The target is a bacterial proteinase inhibitor I42 chagasin domain-containing protein.

Target sequence: MAEINPIVVMGVAGKVVDLPVAQGPATGYSWVLDLPPGVVRVEDAPAKQSDSEKLLGASASGAMRVVAPKGNYRLTARLVRPWEPDNPATTMLIDLVIG

Starting binder sequence: SEERRRRTAEMLRELRRYQKELEIYAQSENPRIRNQARIILEKMEELGDLEILLRAVYSFFRYWINN

Computed backbone of the complex, before any changes:
Amino acid sequence: MAEINPIVVMGVAGKVVDLPVAQGPATGYSWVLDLPPGVVRVEDAPAKQSDSEKLLGASASGAMRVVAPKGNYRLTARLVRPWEPDNPATTMLIDLVIG
Amino acid sequence: SEERRRRTAEMLRELRRYQKELEIYAQSENPRIRNQARIILEKMEELGDLEILLRAVYSFFRYWINN
Repeated sequence: MAEINPIVVMGVAGKVVDLPVAQGPATGYSWVLDLPPGVVRVEDAPAKQSDSEKLLGASASGAMRVVAPKGNYRLTARLVRPWEPDNPATTMLIDLVIG
Repeated sequence: SEERRRRTAEMLRELRRYQKELEIYAQSENPRIRNQARIILEKMEELGDLEILLRAVYSFFRYWINN
């Protein structure tokens, strides 16, 4: 019933990969990435400077990014309140395919 | 087998339908969209796992374009 269909993100070994996850406006919620061994989180992308995104209340930071060697990985991104990390509002599964 | 060959042909046909649109997004000014579209197109040329490629295409349009 509560089946989650993983998102596929493709990348290149040793190159930074943008994930489809970015911190939103300050709402009391934060995205938390659970990374398997071998996948290393790097600094988030710069916030977008598009005028239309500024007018629409764009995210507080840019996309979360990772680097990994060649392989297939399962990442979990959870949107949580910091004091309730085990009760996510949203869970996103990512199949990271690195060639 | 004939069934596997038929399914392979169907997946290739589906991927070709998206290729032209992906080529447009591979020129996007948004680096997140541009980079993912280019990687998908590159992997389509390598004729890798077609099912994974289709899932990547569907994920791209659902979460990168519509998000």

All structures and binding outcomes here are computed predictions, not laboratory measurements.

## Design 1

Binder Ile39 rests against target Met10 and Gly11, while binder Glu21 has no lasting target contact. What happens when Glu21Asp and Ile39Val shorten both?

Result: Computed binding goes up, and both substitutions are kept. Val39 touches the same residues and Asp21 still touches none, so the contacts do not explain the gain.

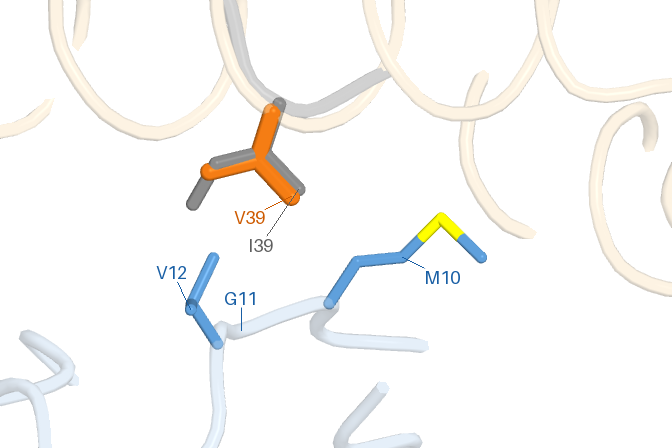
Ile39Val beside target Met10, Gly11 and Val12, with the old side chain gray, the new one orange and target residues blue. Dashes in these pictures mark polar contacts in a single prediction; the text follows the consensus of the predictions, so the two can differ.

## Design 2

Binder Leu53 touches target Met10. Binder Ser59 lies against target Ile7 and Val8, hydrogen bonding to the Val8 backbone. How do Leu53Phe and Ser59Gly fare?

Result: Computed binding falls far below the best design so far, with no reliable bound arrangement. Glycine's missing hydroxyl, its tendency to loosen helices or phenylalanine's bulk could be responsible.

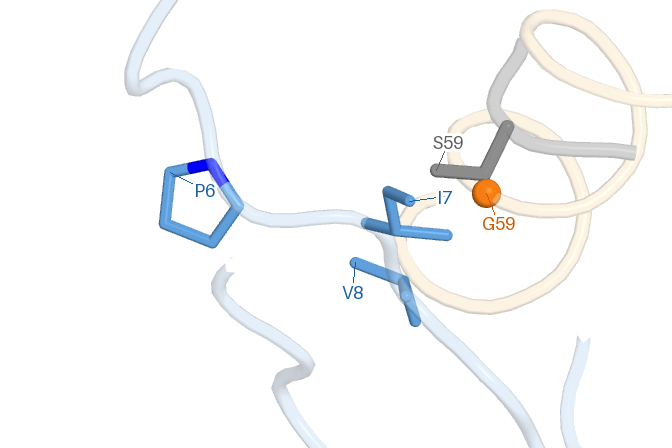
Ser59Gly, overlaid on the earlier pose, near target Pro6, Ile7 and Val8.

## Design 3

Target Met10 meets binder Lys43 and Ala56, and the alanine also touches target Val8. What do Lys43Ser and Ala56Lys do?

Result: A much weaker binder is expected, and its placement is uncertain. A long, charged lysine probably fits poorly against Val8 and Met10, though shortening residue 43 may also matter.

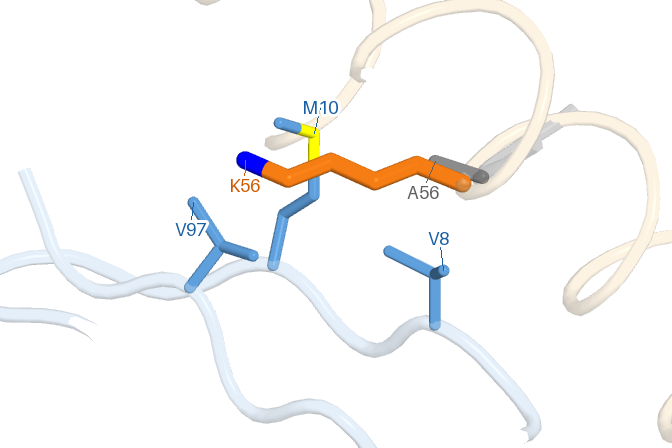
Ala56Lys, overlaid on the earlier pose, near target Val8, Met10 and Val97.

## Design 4

Binder Ile40, in the second helix, only grazes target Met10. What follows from Ile40Phe?

Result: Computed binding drops sharply, and no convincing complex emerges. The rigid ring may crowd the interface or disturb the binder's own helix packing.

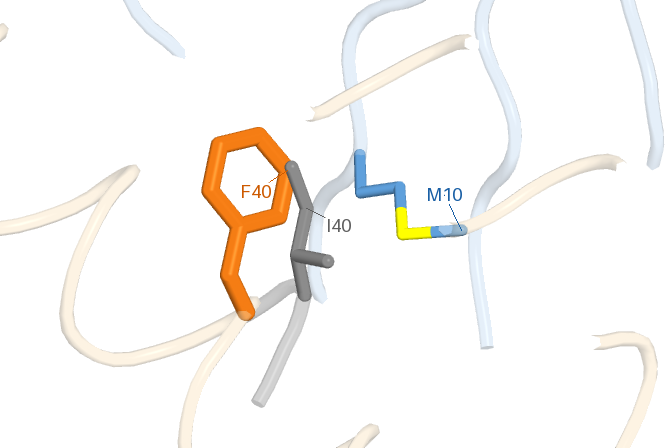
Ile40Phe beside target Met10.

## Design 5

Binder Arg55 touches target Val8 and forms a salt bridge with target Asp95, while binder Ala56 sits against target Val8 and Met10. What about Arg55Thr with Ala56Val?

Result: This is expected to be a weaker binder. It docks differently, with Thr55 hydrogen bonding to target Thr27 and touching target Leu79, and Val56 against target Trp31. Losing the salt bridge or crowding position 56 may disfavor the original site.

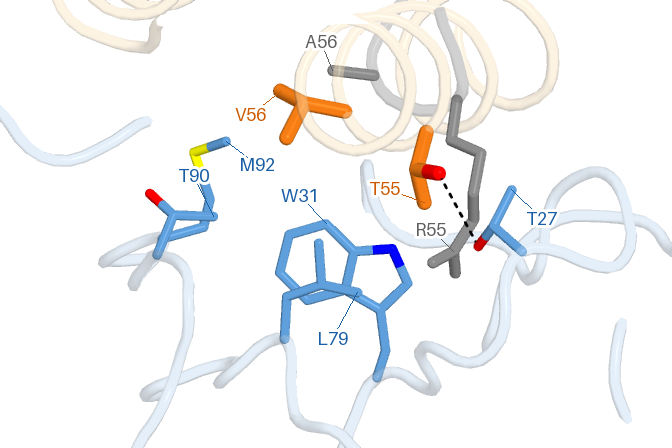
Arg55Thr and Ala56Val near target Thr27, Trp31 and Leu79, with the old binder overlaid on the new pose.

## Design 6

Binder Pro31 brushes target Asp18, and binder Tyr63 leans on target Ile7. Which way do Pro31Gly and Tyr63Ile move things?

Result: Computed binding is essentially unchanged, and Design 1 remains the best design so far. The binder shifts, with Gly31 making no lasting contact and Ile63 reaching target Ile7 and Pro20. Binder Arg55 gains a hydrogen bond to the target's Pro6 backbone, perhaps offsetting lost contacts with target Val9 and Ala63.

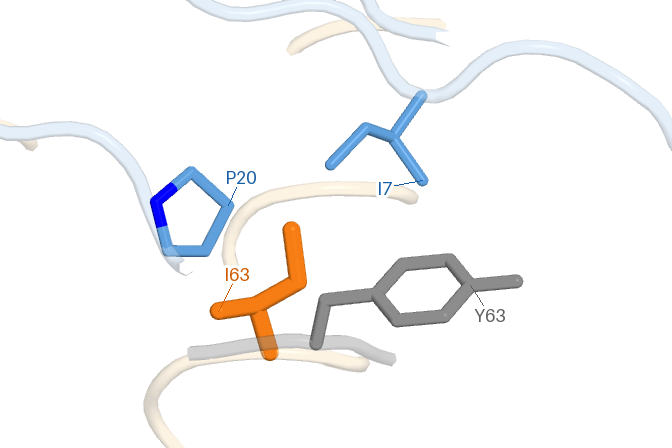
Tyr63Ile beside target Ile7 and Pro20.

## Design 7

In the binder's third helix, Ile52 touches target Val97, and Ala56 meets target Val8 and Met10. What comes of Ile52Glu and Ala56Pro?

Result: Computed binding goes down. The binder relocates, leaving Glu52 without a steady partner and Pro56 against target Ala22. Charge beside a hydrophobic patch and proline within a helix are both plausible causes.

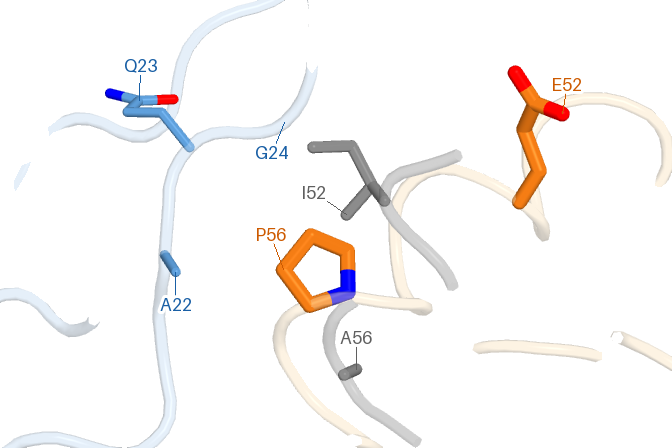
Ile52Glu and Ala56Pro with target Ala22, Gln23 and Gly24, the old binder overlaid on the new pose.

## Design 8

Binder Gln36 touches target Val9 and hydrogen bonds to the target's Met10 backbone. Binder Arg55 engages target Val8 and Asp95. How does Gln36Asp with Arg55Thr compare?

Result: A far weaker binder is expected, with no dependable docking position. Aspartate lacks glutamine's reach and hydrogen bond donor, and threonine cannot form a salt bridge, so either could be at fault.

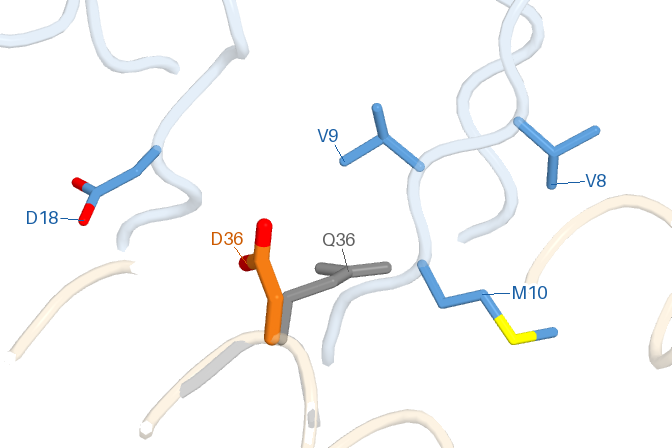
Gln36Asp, overlaid on the earlier pose, near target Val9, Met10 and Asp18.

## Design 9

Consider binder Gln36 alone, still at target Val9 and the Met10 backbone. What does Gln36Arg do?

Result: Computed binding plunges, and the binder cannot be reliably placed. Arginine can donate hydrogen bonds, but its length and charge may not suit this spot.

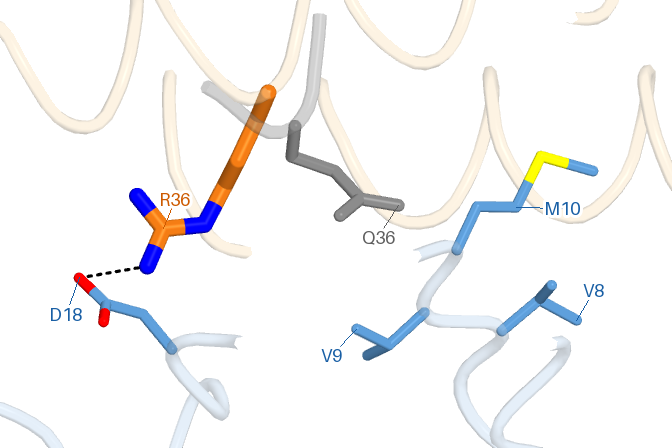
Gln36Arg near target Val9, Met10 and Asp18.

## Design 10

Binder Lys43, in the second helix, lies against target Met10. What happens with Lys43Phe?

Result: This is expected to be a stronger binder and becomes the best design so far. Phe43 touches target Met10, Val97 and Gly99, and its nonpolar ring probably covers these strands better than lysine. Binder Tyr63 also reaches target Pro20, while binder Gln36 moves its packing from target Val9 to Met10.

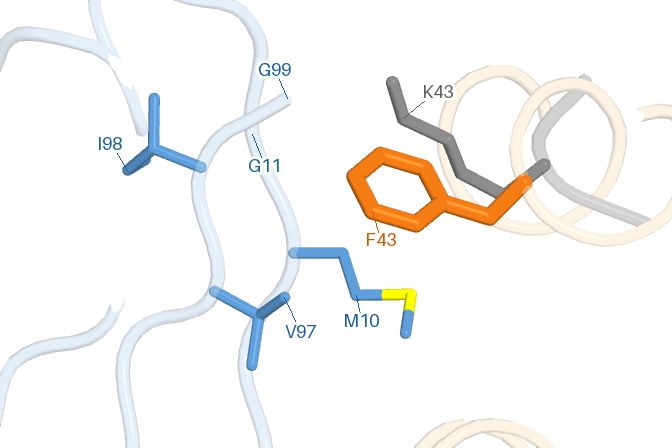
Lys43Phe beside target Met10, Val97 and Gly99.

## Design 11

Binder Phe43 now spans target Met10, Val97 and Gly99. What does the larger ring of Phe43Trp bring?

Result: Computed binding goes down steeply. Trp43 adds target Ile98 to those contacts, but binder Tyr63 loses target Pro20. The bulkier ring may keep the rest of the binder from seating well.

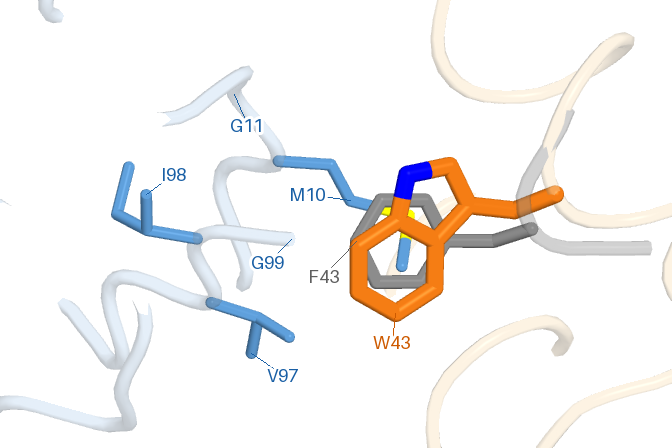
Phe43Trp beside target Met10, Val97, Ile98 and Gly99.

## Design 12

With Phe43 in place, binder Gln36 rests on target Met10 and bonds to its backbone. How does Gln36Arg fare in this setting?

Result: A weaker binder is expected. Arg36 hydrogen bonds to the backbones of target Met10 and Asp18, and binder Trp64 trades target Val9 for Asp18 and Leu19. Binder Arg32 and Ser59 lose packing against target Ala63 and Val8, respectively. Accommodating arginine seems to compromise the fit elsewhere.

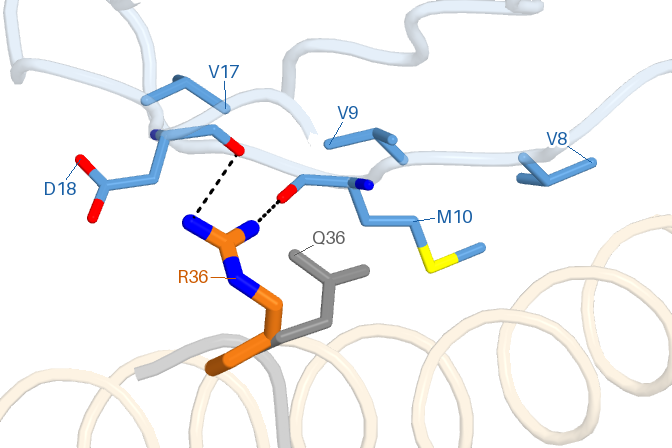
Gln36Arg near target Met10, Val17 and Asp18.

## Design 13

Binder Gln36 and Ser59 hydrogen bond to the target backbone at Met10 and Val8, respectively. What follows from Gln36Leu and Ser59Gly?

Result: Computed binding is much lower, and no trustworthy arrangement appears. Neither replacement can make those side-chain hydrogen bonds, which may hold the binder in register, though their separate effects are unknown.

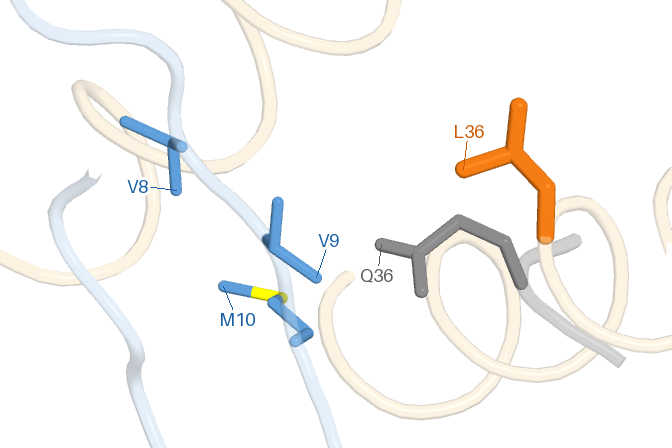
Gln36Leu, overlaid on the earlier pose, near target Val8, Val9 and Met10.

## Design 14

Binder Glu42 skims target Val12, and binder Phe43 covers target Met10, Val97 and Gly99. What if Glu42Lys accompanies Phe43Trp?

Result: The pair is expected to make a far weaker binder. Lys42 finds no steady partner, Trp43 adds target Ile98, and binder Tyr63 again loses target Pro20. Given Design 11, tryptophan alone could explain the drop.

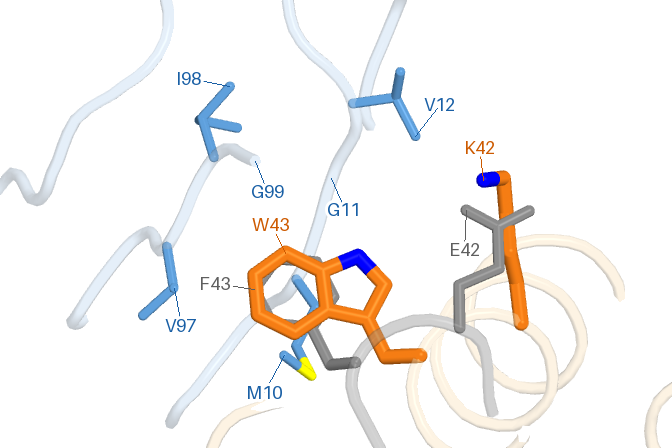
Glu42Lys and Phe43Trp near target Met10, Val12 and Ile98.

## Design 15

Binder Val39 sits over target Met10 and Gly11. What does Val39Phe change?

Result: Computed binding declines, leaving Design 10 the best design so far. Phe39 additionally reaches target Val12 and Lys15, but binder Tyr63 loses target Pro20. Extra bulk here may tilt the binder.

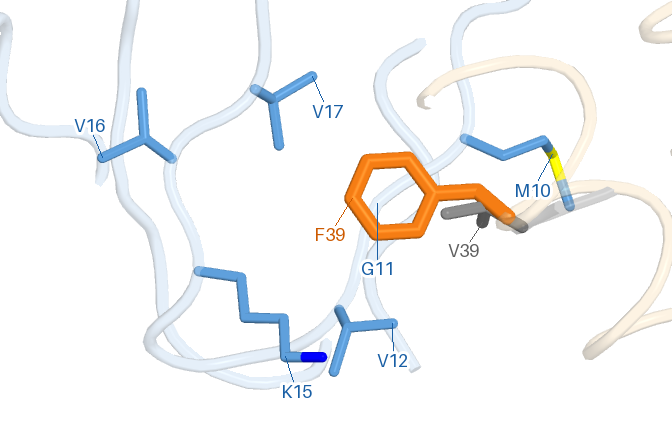
Val39Phe beside target Met10, Gly11, Val12 and Lys15.

## Design 16

Binder Trp64 lies against target Val9 and Pro20, while binder Met11, in the first helix, has no lasting target contact. How do Met11Gln and Trp64Phe fare?

Result: Computed binding rises, and both substitutions carry forward. Phe64 keeps the same partners, Gln11 stays out of contact, and binder Gln36 regains target Val9. The smaller ring may settle more easily, but its effect is not isolated.

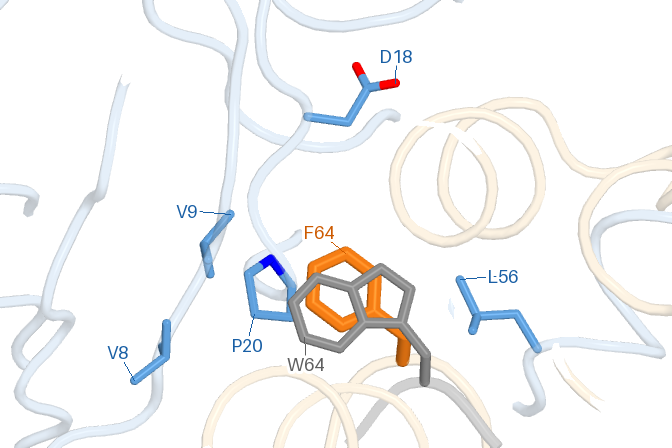
Trp64Phe beside target Val9 and Pro20.

## Design 17

Binder Arg32 touches target Asp18, and binder Ile52 now only brushes target Val8, Met10 and Val97. What comes of Arg32Ala with Ile52Leu?

Result: A stronger binder is expected, and both substitutions stay. Ala32 still touches target Asp18, while Leu52 nestles against target Val8, Met10 and Val97. Leucine's shape may suit this hydrophobic patch, although alanine could also contribute.

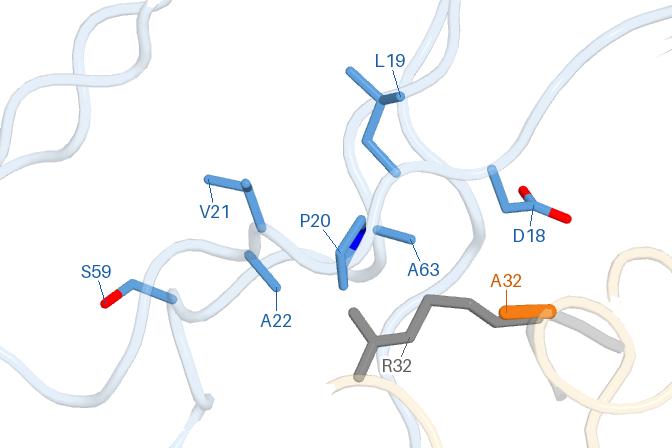
Arg32Ala near target Asp18, Leu19 and Pro20.

## Design 18

Neither binder Glu10, in the first helix, nor binder Asn66, in a loop, steadily touches the target. What do Glu10Arg and Asn66Ala do?

Result: Computed binding holds about level, and neither is kept. Both new residues remain out of contact, which probably explains the outcome.

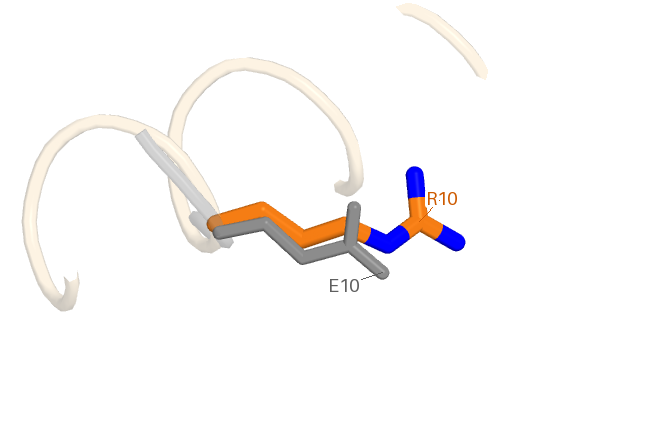
Glu10Arg, with no target residue close enough to draw.

## What the target favors

Design 17 is the best overall, carrying Met11Gln, Glu21Asp, Arg32Ala, Ile39Val, Lys43Phe, Ile52Leu and Trp64Phe. It is expected to be a far stronger binder than the start, and its interface is confidently predicted.

Its sequence: SEERRRRTAEQLRELRRYQKDLEIYAQSENPAIRNQARVILEFMEELGDLELLLRAVYSFFRYFINN

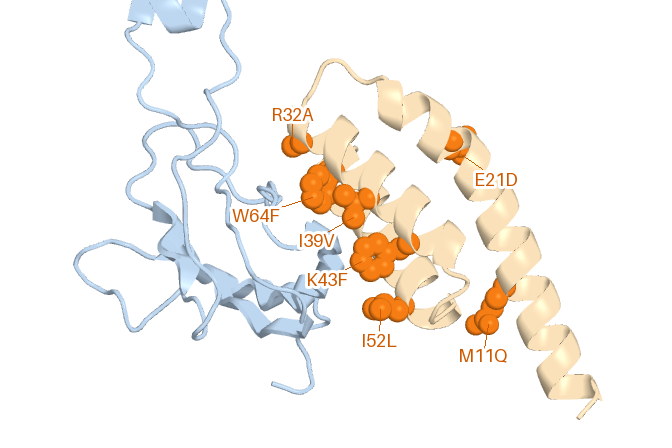
The final complex, with the target pale blue, the binder pale orange and side chains that differ from the start as orange spheres.

The predictions favor two helices covering the target's strands around Val8, Met10 and Val97 with closely fitted hydrophobic side chains. On the binder, that means phenylalanine at 43, the clearest individual gain, alongside compact Val39, Leu52, Leu53 and small Ala56. Binder Tyr63 and Phe64 extend the cover to target Ile7, Val9 and Pro20, with isoleucine apparently tolerated at 63.

They also favor keeping the binder's polar anchors: Gln36 and Ser59 for the target backbone at Met10 and Val8, and Arg55 for target Asp95. The evidence for Ser59 and Arg55 comes only from paired substitutions.

The predictions disfavor tryptophan at binder position 43, phenylalanine at 39 or 40, and arginine at 36. Paired substitutions also caution against charge at 52 and against lysine, valine or proline at 56. On this surface, a larger side chain can touch more of the target and still lower computed binding.